Researcher: The target is a putative HNH endonuclease from Skunavirus: MTKLRKFIKYKEKYMVSDDGEVWEIQKNNLKKKPLSKNNHGYLYTSINGKPLGVHRIVLEAFTGYSSEEIDHKDRNKANNCLSNLEYVSHKENVRRYNSKKVKWGDKEYNSLTEVALIVGEKTTGGISRRIKKGYKLRGMKIEFI

The starting design is a 71-residue minibinder: QEPLKAHEKAAMKKYPGDLDAVLAAAKSGDTKKAAELLEKVFIKIVLDYIKLGIDSFDSANIIKKYAQSRQ

Backbone model:
């Protein structure tokens, strides 16, 4: 059976689906907008001539505007299904990110902070950057679980 | 679950050929063709909804309800 979705009008000229599609309403057509990925893994498209993250488009369309940051629950920044998105405070977003389980080589660790401690880093930023870019840490693959 | 709304009922009456083609492709297992045909009829239906001022809808209701109405 084909996958069917909820749609809602967004900013007068667009239709947004709850699985992360953005469509532009044209005079006699509905055109699916191409999505671009930035170097941090987020998907973007233009809305009224300005680039806007698809995660923000989807969450604003279905739940309303908020100035808060948006968390991807499964850590896949390209997964902009409505069920995968929520507004979070900046402090909570940082806390959730640093508390998520990590696989480094063949072993699992309880948090990014634990790996930072093991490798002698005072903060998680350097390791986080390696995960985001797909770089190894001390010769071993590192990724969120 | 939810009863058909007036605009959904109108869409089912307006595009029975298109909807039948989707169901036939799905029944035959040609999922690529079924998806292509569904997208084509979906665009027609959404443009009709926009003309009626309908700002939100659940696309799953139409094809499910149409299939149920056929048997």

Where do they meet?

Modeller: The binder's third helix lies against target residues including Phe7, Trp23, Ile25 and Leu30. Binder residues 55 to 59 run alongside a target strand, making backbone hydrogen bonds to its Lys9, Phe7 and neighbouring Arg5. Structures and outcomes are computed, not measured, with binding judged by how a structure predictor scores each interface.

Researcher: With that design as the template, what does p.Ala34Leu + p.Asp55Arg + p.Asp58Ser do?

Modeller: Predicted binding is reduced. The binder's loop residue Asp55 forms a salt bridge with target Lys9, which arginine could turn into repulsion. However, the candidate cannot be placed reliably, and the other replacements, near target Thr2 and Lys6, may contribute.

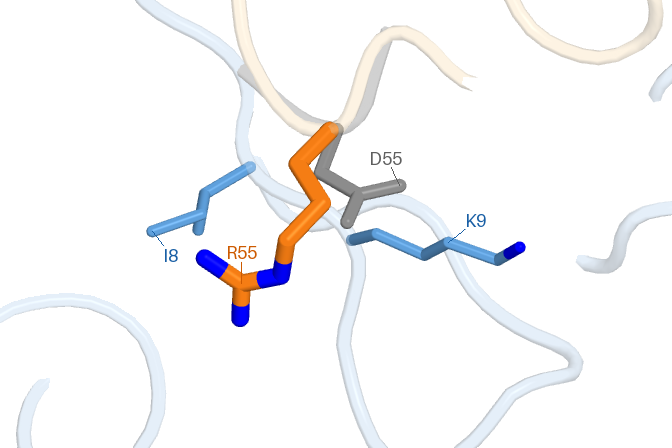
The p.Asp55Arg site beside target Ile8 and Lys9, with the old side chain gray, the new orange and target residues blue. Only one of the repeated predictions is pictured each time, with dashes for its possible hydrogen bonds; the text follows the consensus of the predictions, so the two can differ.

Researcher: And p.Ser56Met + p.Phe57Leu, in the binder's strand?

Modeller: It ranks worse. In the template, Ser56 rests on target Ile8, and Phe57 on target Phe7 and Met15. Losing the aromatic ring may matter, but the new arrangement is too uncertain to tell.

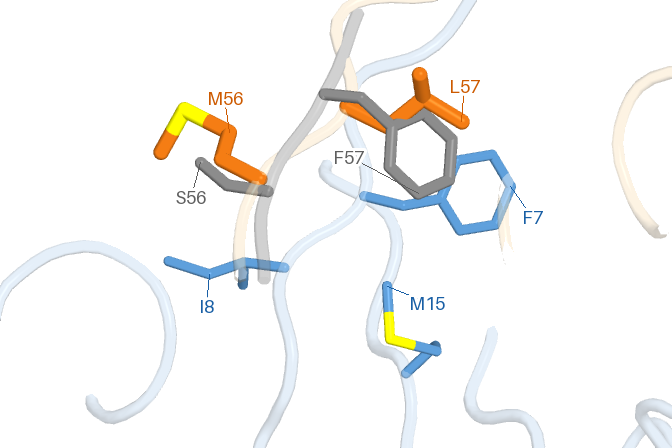
Replacements p.Ser56Met + p.Phe57Leu with target Phe7, Ile8 and Met15.

Researcher: What about p.Ile62Phe, in the fourth helix?

Modeller: Predicted binding is improved, and this becomes the template. Neither side chain consistently reaches the target. Elsewhere, target Met15 trades binder Phe57 for Val46, and binder Glu39 approaches the like-charged target Glu21. These contacts don't explain the gain.

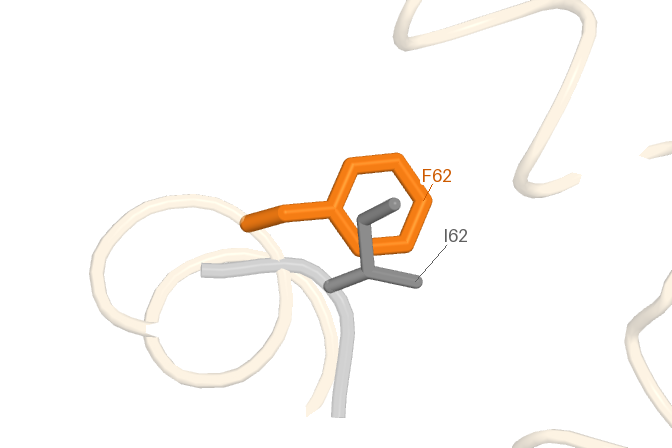
The p.Ile62Phe site, with no target residue near enough to draw.

Researcher: How does p.Glu39Gln + p.Ile43Trp + p.Leu47Asn fare, along the third helix?

Modeller: The modelled interaction gets much weaker. Trp43 keeps isoleucine's contact with target Trp23, but Gln39 loses glutamate's. Asn47 only grazes target Asn28, Asn29 and Leu30, where leucine sits snugly, and binder Val46 leaves target Met15 and Leu30. Poorer hydrophobic packing is a plausible cause.

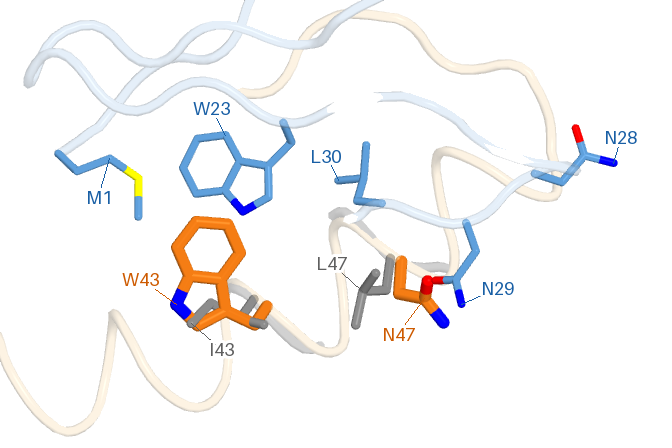
Replacements p.Ile43Trp + p.Leu47Asn, the old binder overlaid on the new pose, with target Trp23 and Asn28 to Leu30.

Researcher: And p.Lys51Thr + p.Ile63Val?

Modeller: Predicted binding is essentially unchanged, so the template stays. Binder Lys51 and Ile63 merely brush target Asn28 and Leu4, respectively, and losing those contacts appears to cost little.

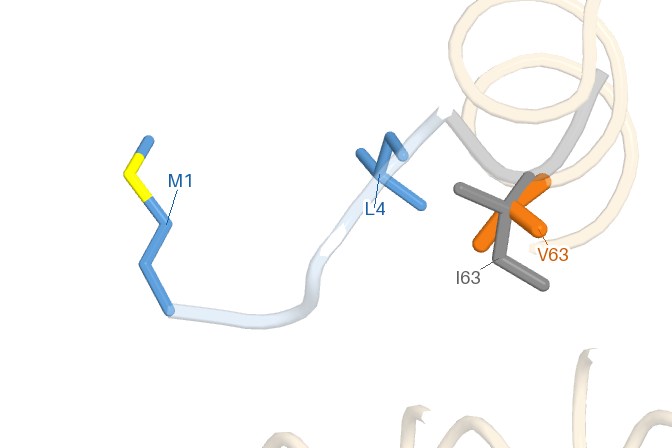
Replacement p.Ile63Val near target Met1 and Leu4.

Researcher: What happens with p.Leu23Ile + p.Leu47Val + p.Phe57Gly?

Modeller: It ranks far worse. Binder position 23 stays off the interface, while Gly57 loses both the packing and the backbone bond to target Phe7. The binder shifts, leaving Val47 against target Met15 and Leu30. Flexible glycine may loosen the strand pairing, though its effect isn't isolated.

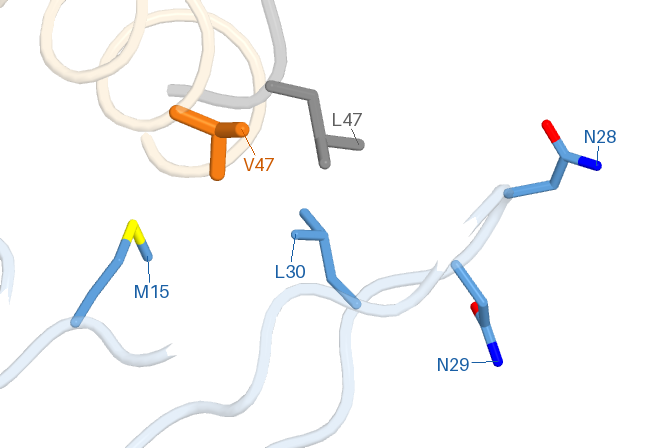
Replacement p.Leu47Val among target Met15, Asn28, Asn29 and Leu30.

Researcher: And p.Ala26Leu + p.Lys51Met?

Modeller: It ranks about level and isn't kept. In the binder's second helix, alanine's contact with target Met1 gives way to leucine skimming Thr2. Met51 drops the faint contact with target Asn28. Both positions look peripheral.

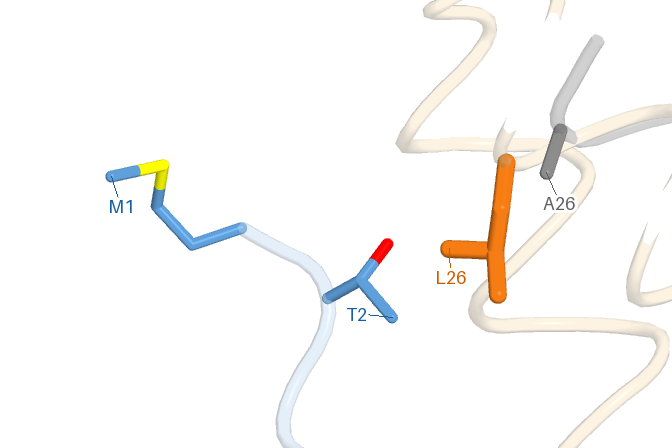
Replacement p.Ala26Leu beside target Met1 and Thr2.

Researcher: What does p.Leu47Gly do alone?

Modeller: This candidate is predicted to bind more weakly. Glycine gives up leucine's hold on target Asn28, Asn29 and Leu30. Binder Ile50 and Lys51 pick up some contact there, apparently too little, and glycine may also destabilize the helix.

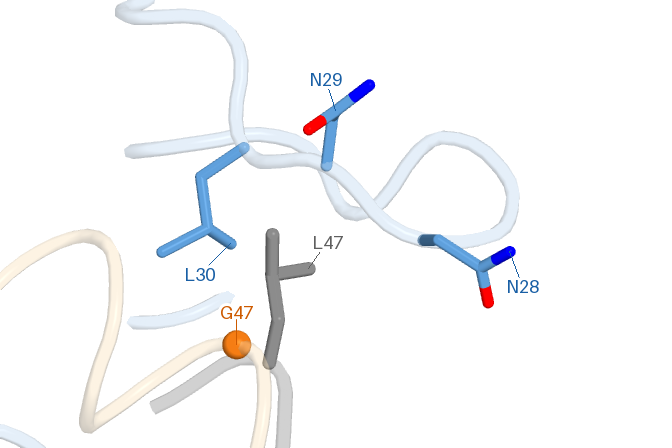
Replacement p.Leu47Gly opposite target Asn28, Asn29 and Leu30.

Researcher: And p.Ile43Asp?

Modeller: Predicted binding is reduced. Isoleucine lies against target Trp23, whereas aspartate only just reaches target Leu30. Binder Glu39 also loses Trp23, and binder Leu47 loses target Asn28. A short, charged side chain probably suits this hydrophobic patch poorly.

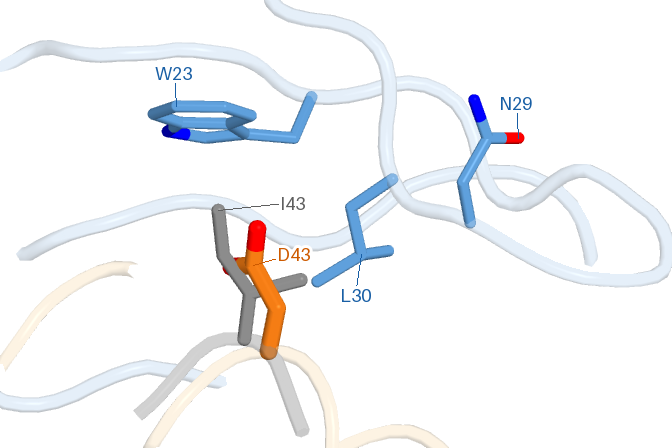
Replacement p.Ile43Asp with target Trp23, Asn29 and Leu30.

Researcher: How about p.Leu47Asp + p.Ile50Val + p.Phe57Tyr?

Modeller: It is far inferior by the score. Val50 still meets target Met15 and Ile25, but Asp47 retains only a trace of leucine's contacts. Tyr57 keeps the backbone bond to target Phe7 without the packing. Added polarity at either position could be responsible.

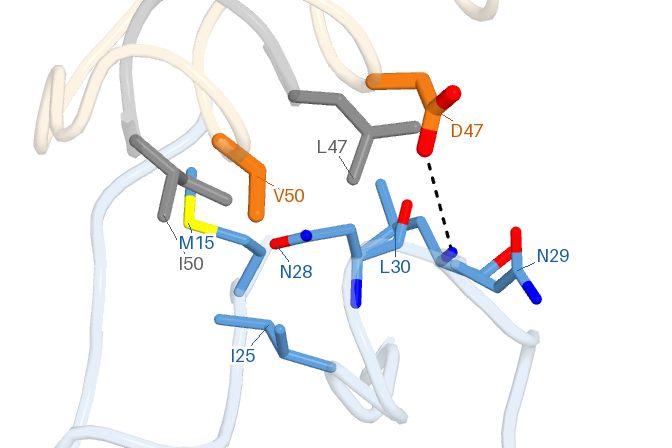
Replacements p.Leu47Asp + p.Ile50Val with target Met15, Ile25 and Asn28 to Leu30.

Researcher: And p.Ile43Phe + p.Phe57Ile?

Modeller: Predicted binding is greatly reduced. Phe43 still touches target Trp23, although binder Glu39 no longer does. Ile57 preserves the backbone bond to target Phe7 but stops packing against it.

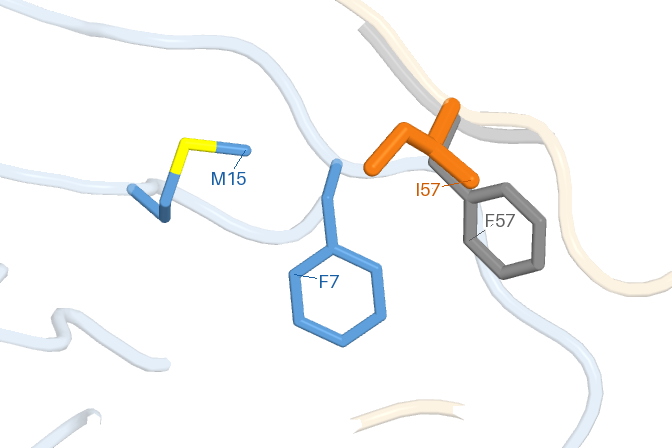
Replacement p.Phe57Ile beside target Phe7 and Met15.

Researcher: What about p.Phe57Ile by itself?

Modeller: It ranks worse than the template. Again the bond to target Phe7 survives and the packing goes, suggesting that branched isoleucine cannot stand in for a flat ring. The drop is smaller than with both replacements, so bulky Phe43 probably adds a cost in that pair.

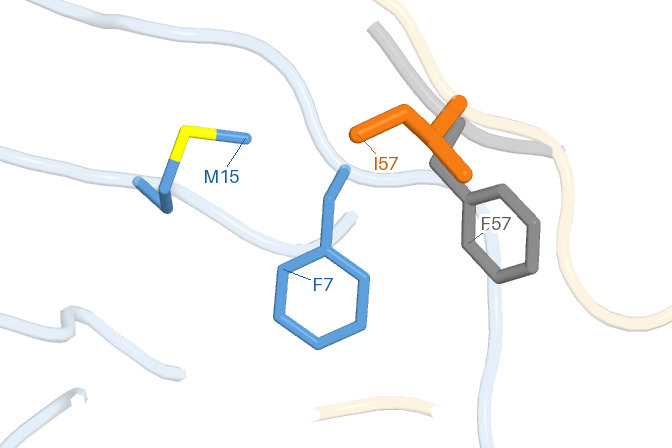
The p.Phe57Ile site with target Phe7 and Met15.

Researcher: And p.Ser56Ala + p.Ser59Ala?

Modeller: The modelled interaction gets far weaker. Binder Ser56 contacts target Ile8, while Ser59, in the fourth helix, bonds to target Arg5's backbone through both its backbone and its hydroxyl. Alanine lacks that hydroxyl, which may explain the loss, but no dependable pose emerges and neither replacement is isolated.

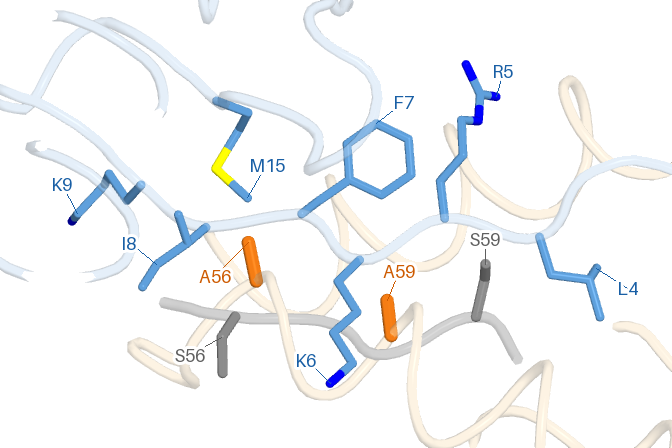
Replacements p.Ser56Ala + p.Ser59Ala overlaid on the earlier pose, with target Leu4 to Lys9 and Met15.

Researcher: What does p.Phe42Thr + p.Ala60Gly do?

Modeller: It is predicted to bind more tightly and becomes the template. In the third helix, Thr42 settles against target Phe7, whereas Phe42 has no stable contact in the preceding template. Gly60 exchanges alanine's packing on target Leu4 for light contact with Leu4 and Arg5. Smaller residues may ease the fit, but neither earns the credit alone.

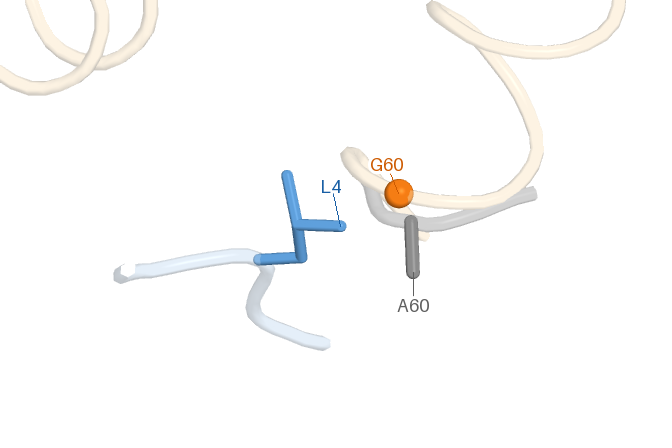
Replacement p.Ala60Gly next to target Leu4.

Researcher: And p.Lys51Gln + p.Asp55Tyr?

Modeller: It is inferior by the score. Tyr55 keeps the backbone bond and packing with target Lys9 but cannot form the salt bridge, the likeliest cost. Gln51 loses a marginal contact with target Asn28, and binder Ile43 and Ser56 part from target Leu30 and Ile8, respectively.

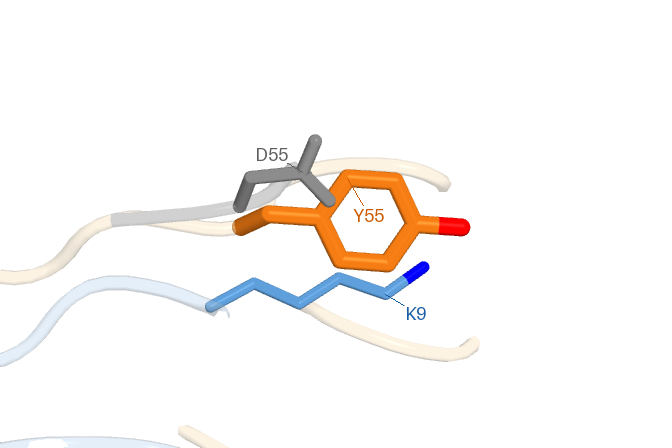
Replacement p.Asp55Tyr beside target Lys9.

Researcher: How does p.Glu39Asp + p.Ile43Val + p.Ile50Leu fare?

Modeller: The modelled interaction gets stronger, and all three are kept. Asp39 retains glutamate's salt bridge to target Arg5 and its proximity to target Glu21, but leaves Trp23. Val43 still meets target Trp23 and Leu30, and Leu50 target Met15 and Ile25. The chemistry is conserved, and the contacts give no clear reason for the gain.

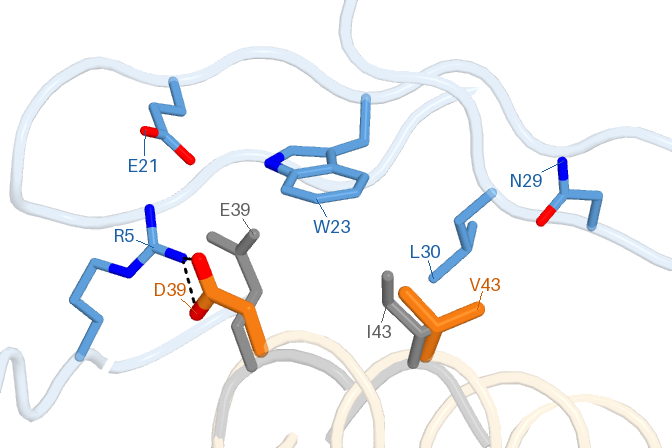
Replacements p.Glu39Asp + p.Ile43Val with target Arg5, Glu21, Trp23, Asn29 and Leu30.

Researcher: Which design is best overall?

Modeller: The one carrying p.Glu39Asp + p.Phe42Thr + p.Ile43Val + p.Ile50Leu + p.Ala60Gly + p.Ile62Phe. It ranks far better than the start, with a confidently predicted interface: QEPLKAHEKAAMKKYPGDLDAVLAAAKSGDTKKAAELLDKVTVKIVLDYLKLGIDSFDSGNFIKKYAQSRQ

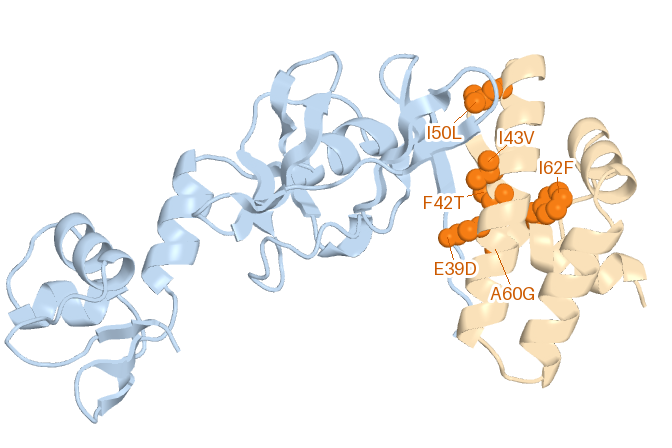
The final complex, target pale blue and binder pale orange, with side chains that differ from the start as orange spheres.

Researcher: What does this target want from a binder?

Modeller: The predictions favor a backbone paired with target Arg5, Phe7 and Lys9, carrying aspartate at binder position 55 for the salt bridge, phenylalanine at 57, and serines at 56 and 59. Every candidate replacing Phe57 ranks lower, although in the final complex it shows only the backbone bond, with binder Thr42 packing against target Phe7.

On the binder's helix, they favor aliphatic side chains at 43, 46, 47 and 50, covering target Met15, Trp23, Ile25 and Leu30, plus an acid at 39 near target Arg5. They disfavor aspartate at 43 and glycine at 47. Less certainly, because those replacements come in groups, they also disfavor large aromatics at 43, polar residues at 47 and losing the negative charge at 55.